# Side-chain swaps in a nanobody against a Rotaria TLDc protein

Target, a TLDc domain-containing protein from unclassified Rotaria: MTIIQSNNNYLFGGYTAIPWTSNVTYVNDTTAFLFTLTNPHDISPTKYLINPGNIGNAVYHHSGYGPTFGSGYDIHLANVSNSNNSSYTNFPHGYLDTTEKGNNTFTGAKNFTTSDIEVYKLA

Starting nanobody, numbered sequentially: QVQLVESGGGLVQAGGSLRLSCTASGRTSNIVLVAWFRQAPGKEREFLATVIIVLEIIYYMDSVKGRFTISRDKGKNTVYLQMDSLKPEDTAVYYCTARTKKRVGSRYWGQGTQVTVSS

Structure prediction before any mutation:
């Protein structure tokens, strides 16, 4: 589980059952989802399920990246996300957007900087 | 502002069970998640499990999965940690923590409860 706090203090994240590795590969996970706990739209906490056609690309493992969800990089954390604005969302792509905020869903912007990241289940 | 109080710790034999409680007071409607951590003597604080309140998402670390269970009593503002099949290595001070949806002071900790598992 990945829990992310942005510099503008929104809480969101993603779930995967597969431990993160430094392998360069997409990973199958039928249980993966994204979520918001707080957001800039006054929408209640929401779970965004994986698109059934995208379960083979639920997460992307790369030694140069932080946690990355979806083949379009629905959520992408840069390697040093607390010191740059290179983390971003390309949502929706692999995950279903039921709140219709697209790239503004998690922080109100496509790119963001993190103030805190909690990653559970590292390889 | 949120205050958290853990209870239910104590001495138990290996293989036994305990149920910890984390009772919240204050602005409890702002709580978005509750998590359990533990700290054994001379070790860093270890994450165990979390519940995301509104979404009812529960996540466990592999070290406790299948032995520990989170549950909630919404009416009592209480989150429980049921601990079964306890081992001596489970001996630690157990803490609950909460994150709130408010920007400032978004994380709160309880004072902890001691769990001691004898062989």
């Amino acid at each position: 589980m990945t829990i992310i706090q942005s510099n503008n203090n929104y809480l969101f994240g993603g779930y995967t059952a597969i431990p993160w590795t430094s392998n360069v590969t997409y990973v199958n996970d039928t249980t993966a989802f994204l979520f918001t706990l707080t957001n800039p739209h006054d929408i209640s906490p929401t779970k965004y399920l994986i698109n059934p056609g995208n379960i083979g690309n639920a997460v992307y493992h790369h030694s140069g990246y932080g946690p990355t969800f979806g083949s379009g990089y629905d959520i992408h954390l840069a390697n040093v996300s607390n010191s740059n604005n290179s983390s971003y969302t390309n949502f929706p792509h692999g995950y279903l957007d039921t709140t219709e905020k697209g790239n503004n869903t998690f922080t109100g912007a496509k790119n963001f900087t993190t103030s805190d990241i909690e990653v559970y289940k590292l390889a | 502002q949120v205050q958290l109080v853990e209870s239910g710790g104590g001495l138990v034999q290996a293989g036994g069970s305990l149920r910890l409680s984390c009772t919240a007071s204050g602005r409890t409607s702002n709580i978005v998640l509750v998590a359990w951590f533990r700290q054994a003597p001379g070790k860093e604080r270890e994450f165990l499990a979390t519940v995301i309140i509104v979404l009812e998402i529960i996540y466990y670390m592999d070290s406790v999965k299948g032995r520990f269970t989170i549950s909630r009593d919404k009416g009592k503002n209480t989150v429980y940690l049921q601990m079964d099949s306890l081992k001596p290595e489970d001996t630690a001070v157990y803490y609950c923590t909460a994150r709130t949806k408010k920007r400032v002071g978004s994380r709160y900790w309880g004072q902890g409860t001691q769990v001691t598992v004898s062989s």

All structures and binding effects here are computed, not measured.

## S106N and R107F

In the binder's CDR3, S106 grazes target Q5 and R107 forms a salt bridge with target E118. With both swapped, predicted binding is weaker. The candidate has no reliable pose, though losing the charge that pairs with E118 is a plausible cost.

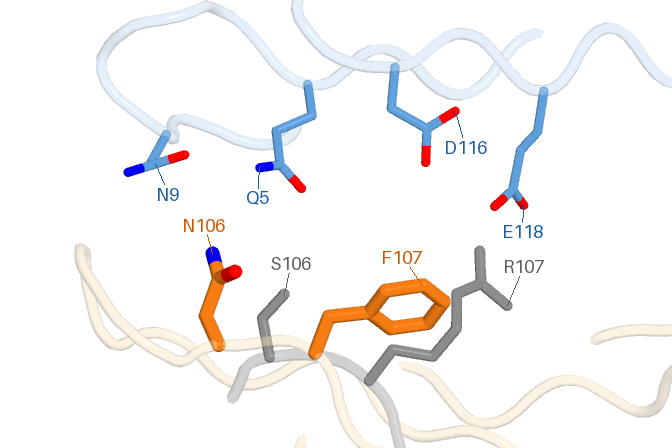
S106N and R107F near target Q5, N9, D116 and E118, with old side chains gray, new ones orange and target residues blue. Here and below, any dashes link polar atoms that lie close in one sampled model; a bond that most other predictions lack is treated as absent in the text.

## I52Y and Y59R

These swaps lie in CDR2, where I52 rests on target M1, F35 and L37, and Y59 on target M1, Y15, Y120 and K121. Predicted affinity falls sharply, and no convincing pose emerges. Tyrosine may crowd the hydrophobic site at 52, while arginine may be a poor substitute for the ring at 59.

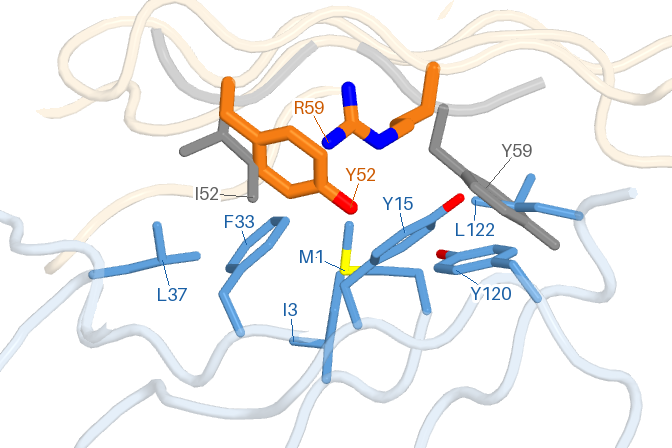
I52Y and Y59R among target M1, Y15, F33, L37 and Y120.

## V32L and S106Y

V32 in CDR1 sits against target L37, and S106 brushes target Q5. Predicted binding is stronger, making this candidate the running best. L32 lightly touches target L11, L37 and T38, Y106 has no stable partner, and binder V104 settles against target Q5, N9 and L11. Leucine's longer reach or a shift in CDR3 could explain the gain.

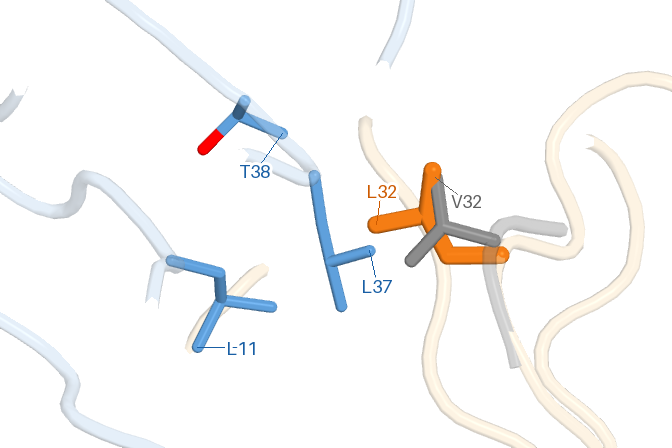
V32L beside target L11, L37 and T38.

## L33F and R103D

L33 in CDR1 just reaches target I3 and L37, while R103 in CDR3 makes no lasting contact. Predicted affinity falls. F33 of the binder presses on I3 and L37, and D103 forms a backbone hydrogen bond with target Q5. However, binder V104 leaves target N9 and L11, and R107 loses its salt bridge. The ring may gain its packing by disturbing neighbouring loops.

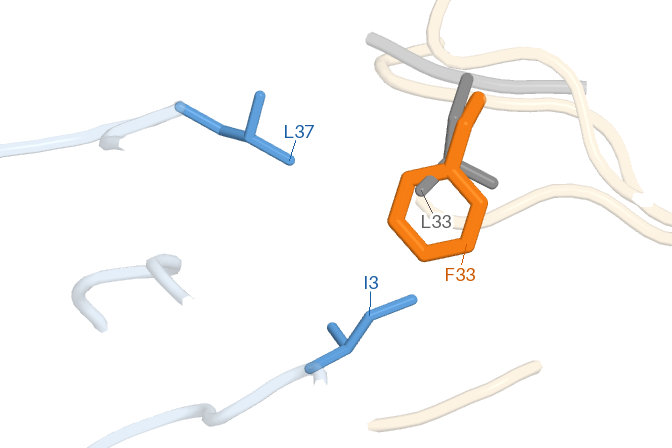
L33F with target I3 and L37.

## L33W and R107K

The binder gives up L33, lightly touching target I3 and L37, and R107, paired with target E118. The result is much weaker predicted binding, without a dependable pose. Lysine keeps the positive charge, so tryptophan's bulk is a suspect, although arginine's shape could also matter.

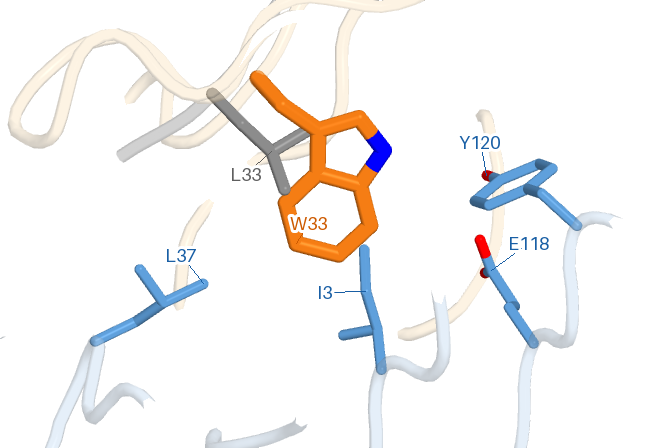
L33W near target I3, L37, E118 and Y120.

## Y59K and R99P

Y59 lies against target M1, Y15 and Y120. R99 in CDR3 hydrogen-bonds to target Q5, leans on L11 and forms salt bridges with D116 and E118. Predicted affinity falls steeply, and the binder cannot be placed with confidence. Either swap could be responsible: lysine removes an aromatic surface, and proline removes a charge while restricting the backbone.

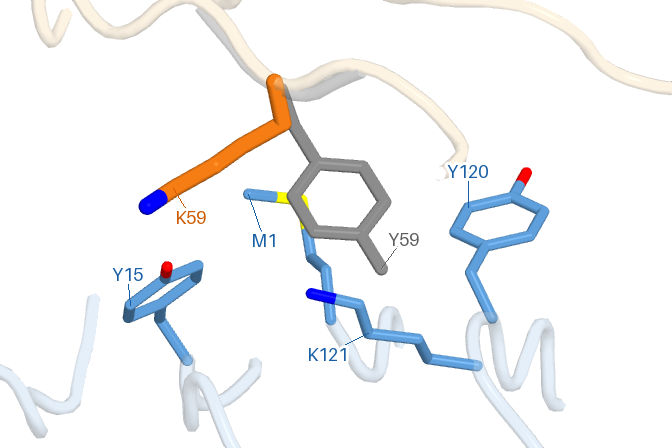
Y59K, laid onto the earlier design's pose, with target M1, Y15, Y120 and K121.

## L33V and I57Y

L33 skims target I3 and L37, and I57 in CDR2 nestles against target F33 and K47. Predicted binding is far weaker. With no trustworthy pose, there are no contacts to explain why; valine may underfill one site, or tyrosine overfill the other.

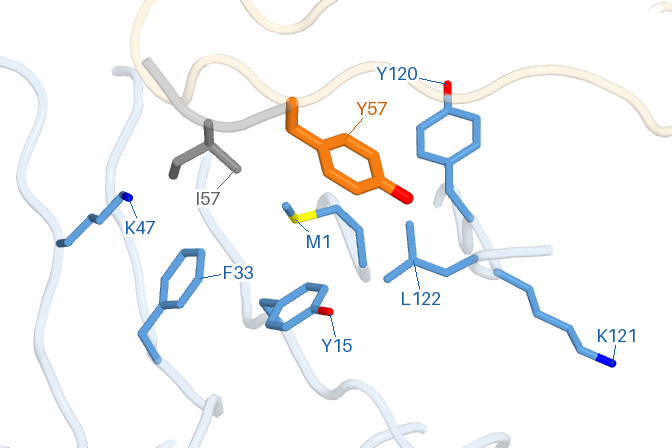
I57Y near target M1, Y15, F33, K47 and Y120.

## V54A and R103D

V54 in CDR2 touches target P45, while R103 has no settled partner. Predicted affinity rises, and both swaps join V32L and S106Y in the running best. A54 still meets P45, so a methyl group seems sufficient there. Backbone hydrogen bonds link binder D103 to target Q5 and K101 to target N9, and L32 sits more firmly on target T38. Meanwhile, binder I52 leaves target M1, V104 leaves target N9 and L11, and K65 approaches the similarly charged target K121.

A better-seated CDR3 may outweigh those costs. R103D also accompanied L33F in a candidate with weaker predicted binding, which casts suspicion on L33F but does not tell us which swap helps here.

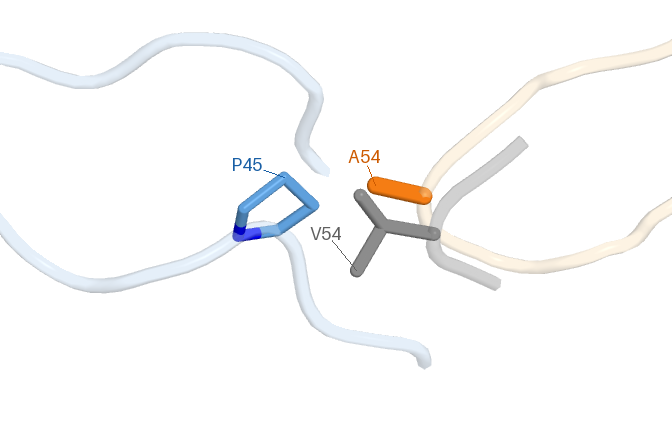
V54A next to target P45.

## I57V and R99K

I57 contacts target F33 and K47. R99 now lies along target I3, L11 and E118, retaining its hydrogen bond to Q5 and salt bridges to D116 and E118. This pair weakens predicted binding. V57 keeps only target F33. K99 preserves the salt bridges and the I3 contact but loses Q5 and L11, and binder K102 loses its backbone bond to target N9. Both replacements may be too short.

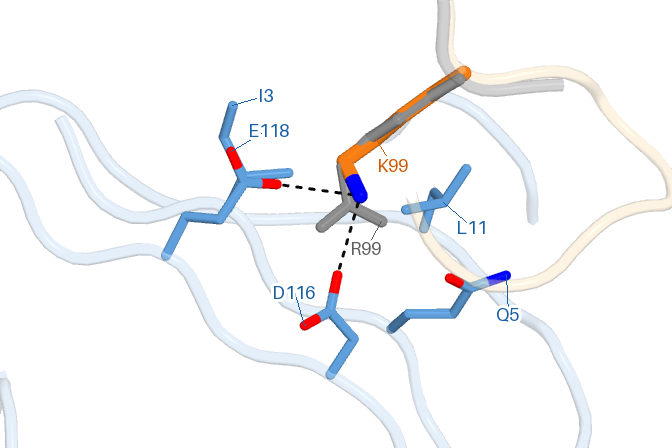
R99K among target I3, Q5, L11, D116 and E118.

## E56D and R99K

E56 in CDR2 has no regular contact, whereas R99 engages target I3, Q5, L11, D116 and E118. Predicted affinity falls. D56 is equally uninvolved, and K99 keeps I3, L11 and the salt bridges but again misses Q5. This suggests that charge alone is insufficient at 99: arginine's flat guanidinium group can share hydrogen bonds among more partners.

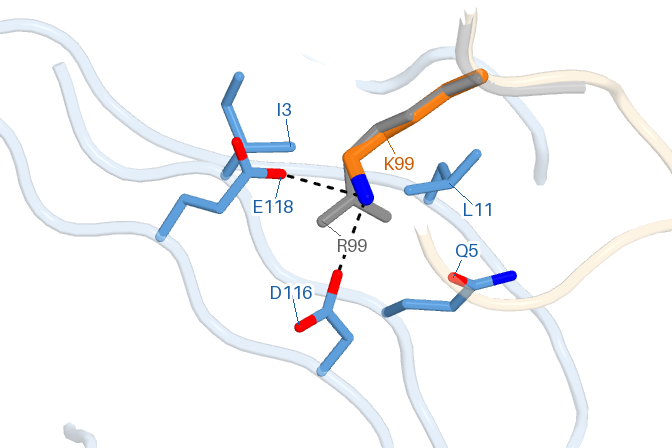
R99K with target I3, Q5, L11, D116 and E118.

## L33F and I57V

L33 makes glancing contact with target I3 and L37, and I57 spans target F33 and K47. Together the swaps leave predicted binding much weaker. The new ring packs against I3 and L37, while V57 loses K47. Binder I52 and Y59 gain contacts with target M1, and Y106 with target Y120, but L32 loses target T38, M61 loses target Y120 and K102 loses target N9. Extra packing at 33 again seems to come with disruption elsewhere.

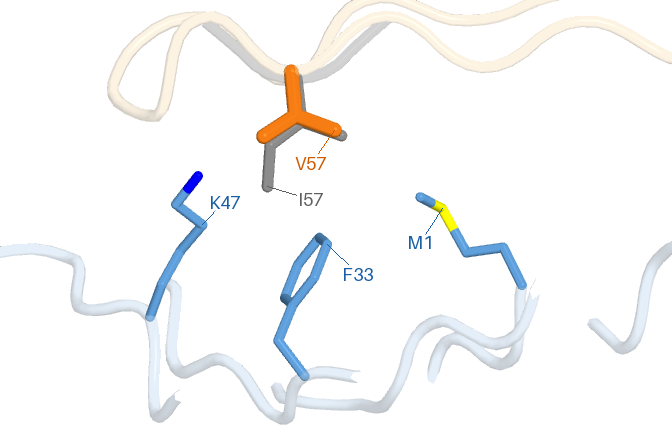
I57V near target M1, F33 and K47.

## Y59T and G105W

Y59 covers target M1, Y15 and Y120, and G105 in CDR3 has a backbone hydrogen bond with target Q5. There is a large fall in predicted affinity. T59 no longer reaches Y15, and W105 lies on target Q5, S115 and D116 without the backbone bond. Despite new packing elsewhere, binder D62 loses its salt bridge to target K121, and K101 its bond to target N9. The added bulk probably cannot repay the lost polar contacts and the missing tyrosine ring.

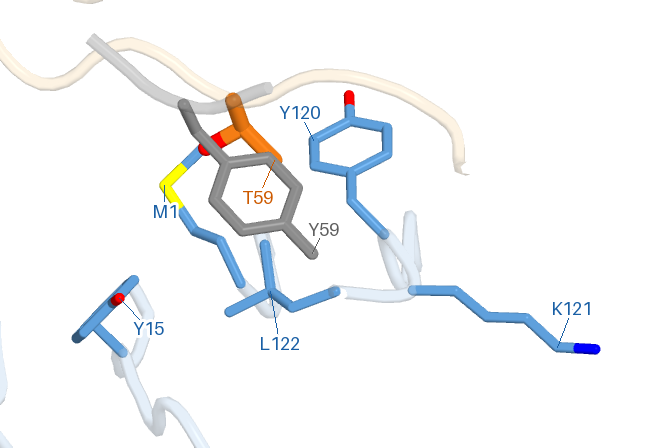
Y59T among target M1, Y15, Y120, K121 and L122.

## K101H and Y106V

In CDR3, K101 makes a backbone bond with target N9, and Y106 now both touches and hydrogen-bonds to target E118. Predicted binding becomes far weaker. H101 only grazes target T38, and V106 finds no partner. Binder R107 regains its salt bridge to E118, but D62 loses its own to target K121, and the backbone bonds of K102 and D103 disappear. Valine lacks tyrosine's hydroxyl and reach, and the wider losses suggest that the loop shifts.

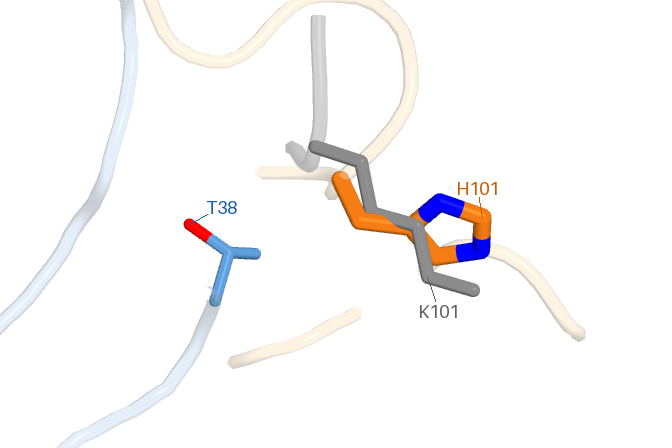
K101H beside target T38.

## V104D and G105P

V104 rests on target Q5, which also shares a backbone hydrogen bond with G105. Predicted affinity falls a long way. D104 makes no persistent contact, P105 meets target D116 instead, and binder K101 and K102 both release target N9. Proline lacks a backbone NH and glycine's flexibility, so it may distort the loop, while aspartate removes a nonpolar surface.

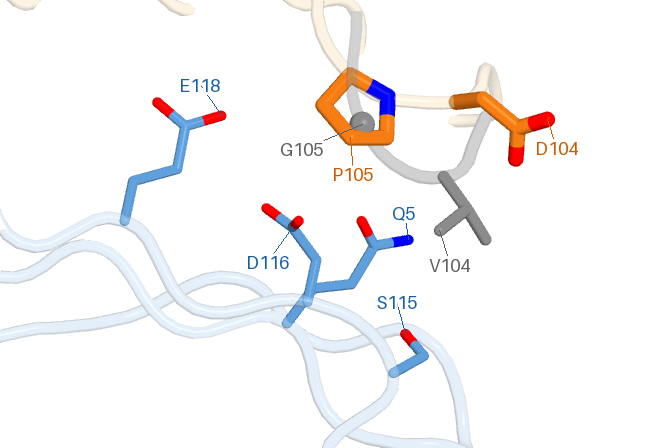
V104D and G105P near target Q5, S115, D116 and E118.

## I57L and R99H

I57 sits on target F33 and K47, and R99 bridges target D116 and E118 while contacting I3, Q5 and L11. Predicted binding is much weaker, and the pose is uncertain. Histidine, shorter and mostly neutral, probably cannot sustain the salt bridges, though leucine's different branching may contribute.

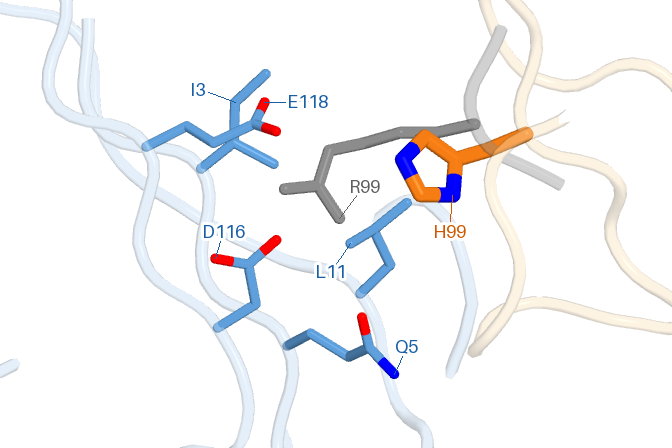
R99H with target I3, Q5, L11, D116 and E118.

## What this target wants

The best design overall carries V32L, V54A, R103D and S106Y. Its predicted binding is much stronger than the starting nanobody's, with moderate confidence in the modelled interface.

Final sequence: QVQLVESGGGLVQAGGSLRLSCTASGRTSNILLVAWFRQAPGKEREFLATVIIALEIIYYMDSVKGRFTISRDKGKNTVYLQMDSLKPEDTAVYYCTARTKKDVGYRYWGQGTQVTVSS

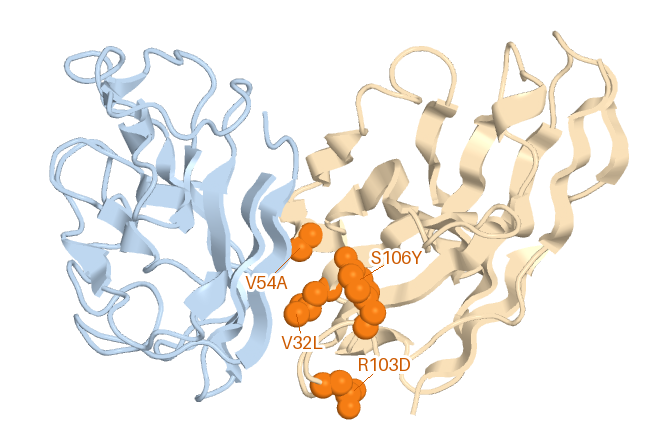
The whole final complex, target pale blue and binder pale orange, with side chains that differ from the start as orange spheres.

Because the swaps came in pairs, preferences at single positions remain inferences. On the target's largely hydrophobic patch, the predictions favor aliphatic binder side chains: L32 on target L11, L37 and T38; I52 on target F35 and L37; a small A54 and L55 around target P45; and I57 on target F33 and K47. They favor a tyrosine ring at 59 against target M1, Y15 and Y120. The binder's framework adds F47 and M61 on target Y120, and an acidic D62 opposite target K121.

On the polar side, they favor arginine at 99, reaching target D116, E118 and Q5 together. CDR3 fares best with backbone bonds from K101 and K102 to target N9 and from D103 and G105 to target Q5, supported by V104 on Q5 and Y106 on target E118.

The predictions argue against aromatic bulk at 33, 52 or 57, losing the ring at 59, replacing R99 even with lysine, and putting tryptophan or proline in place of G105.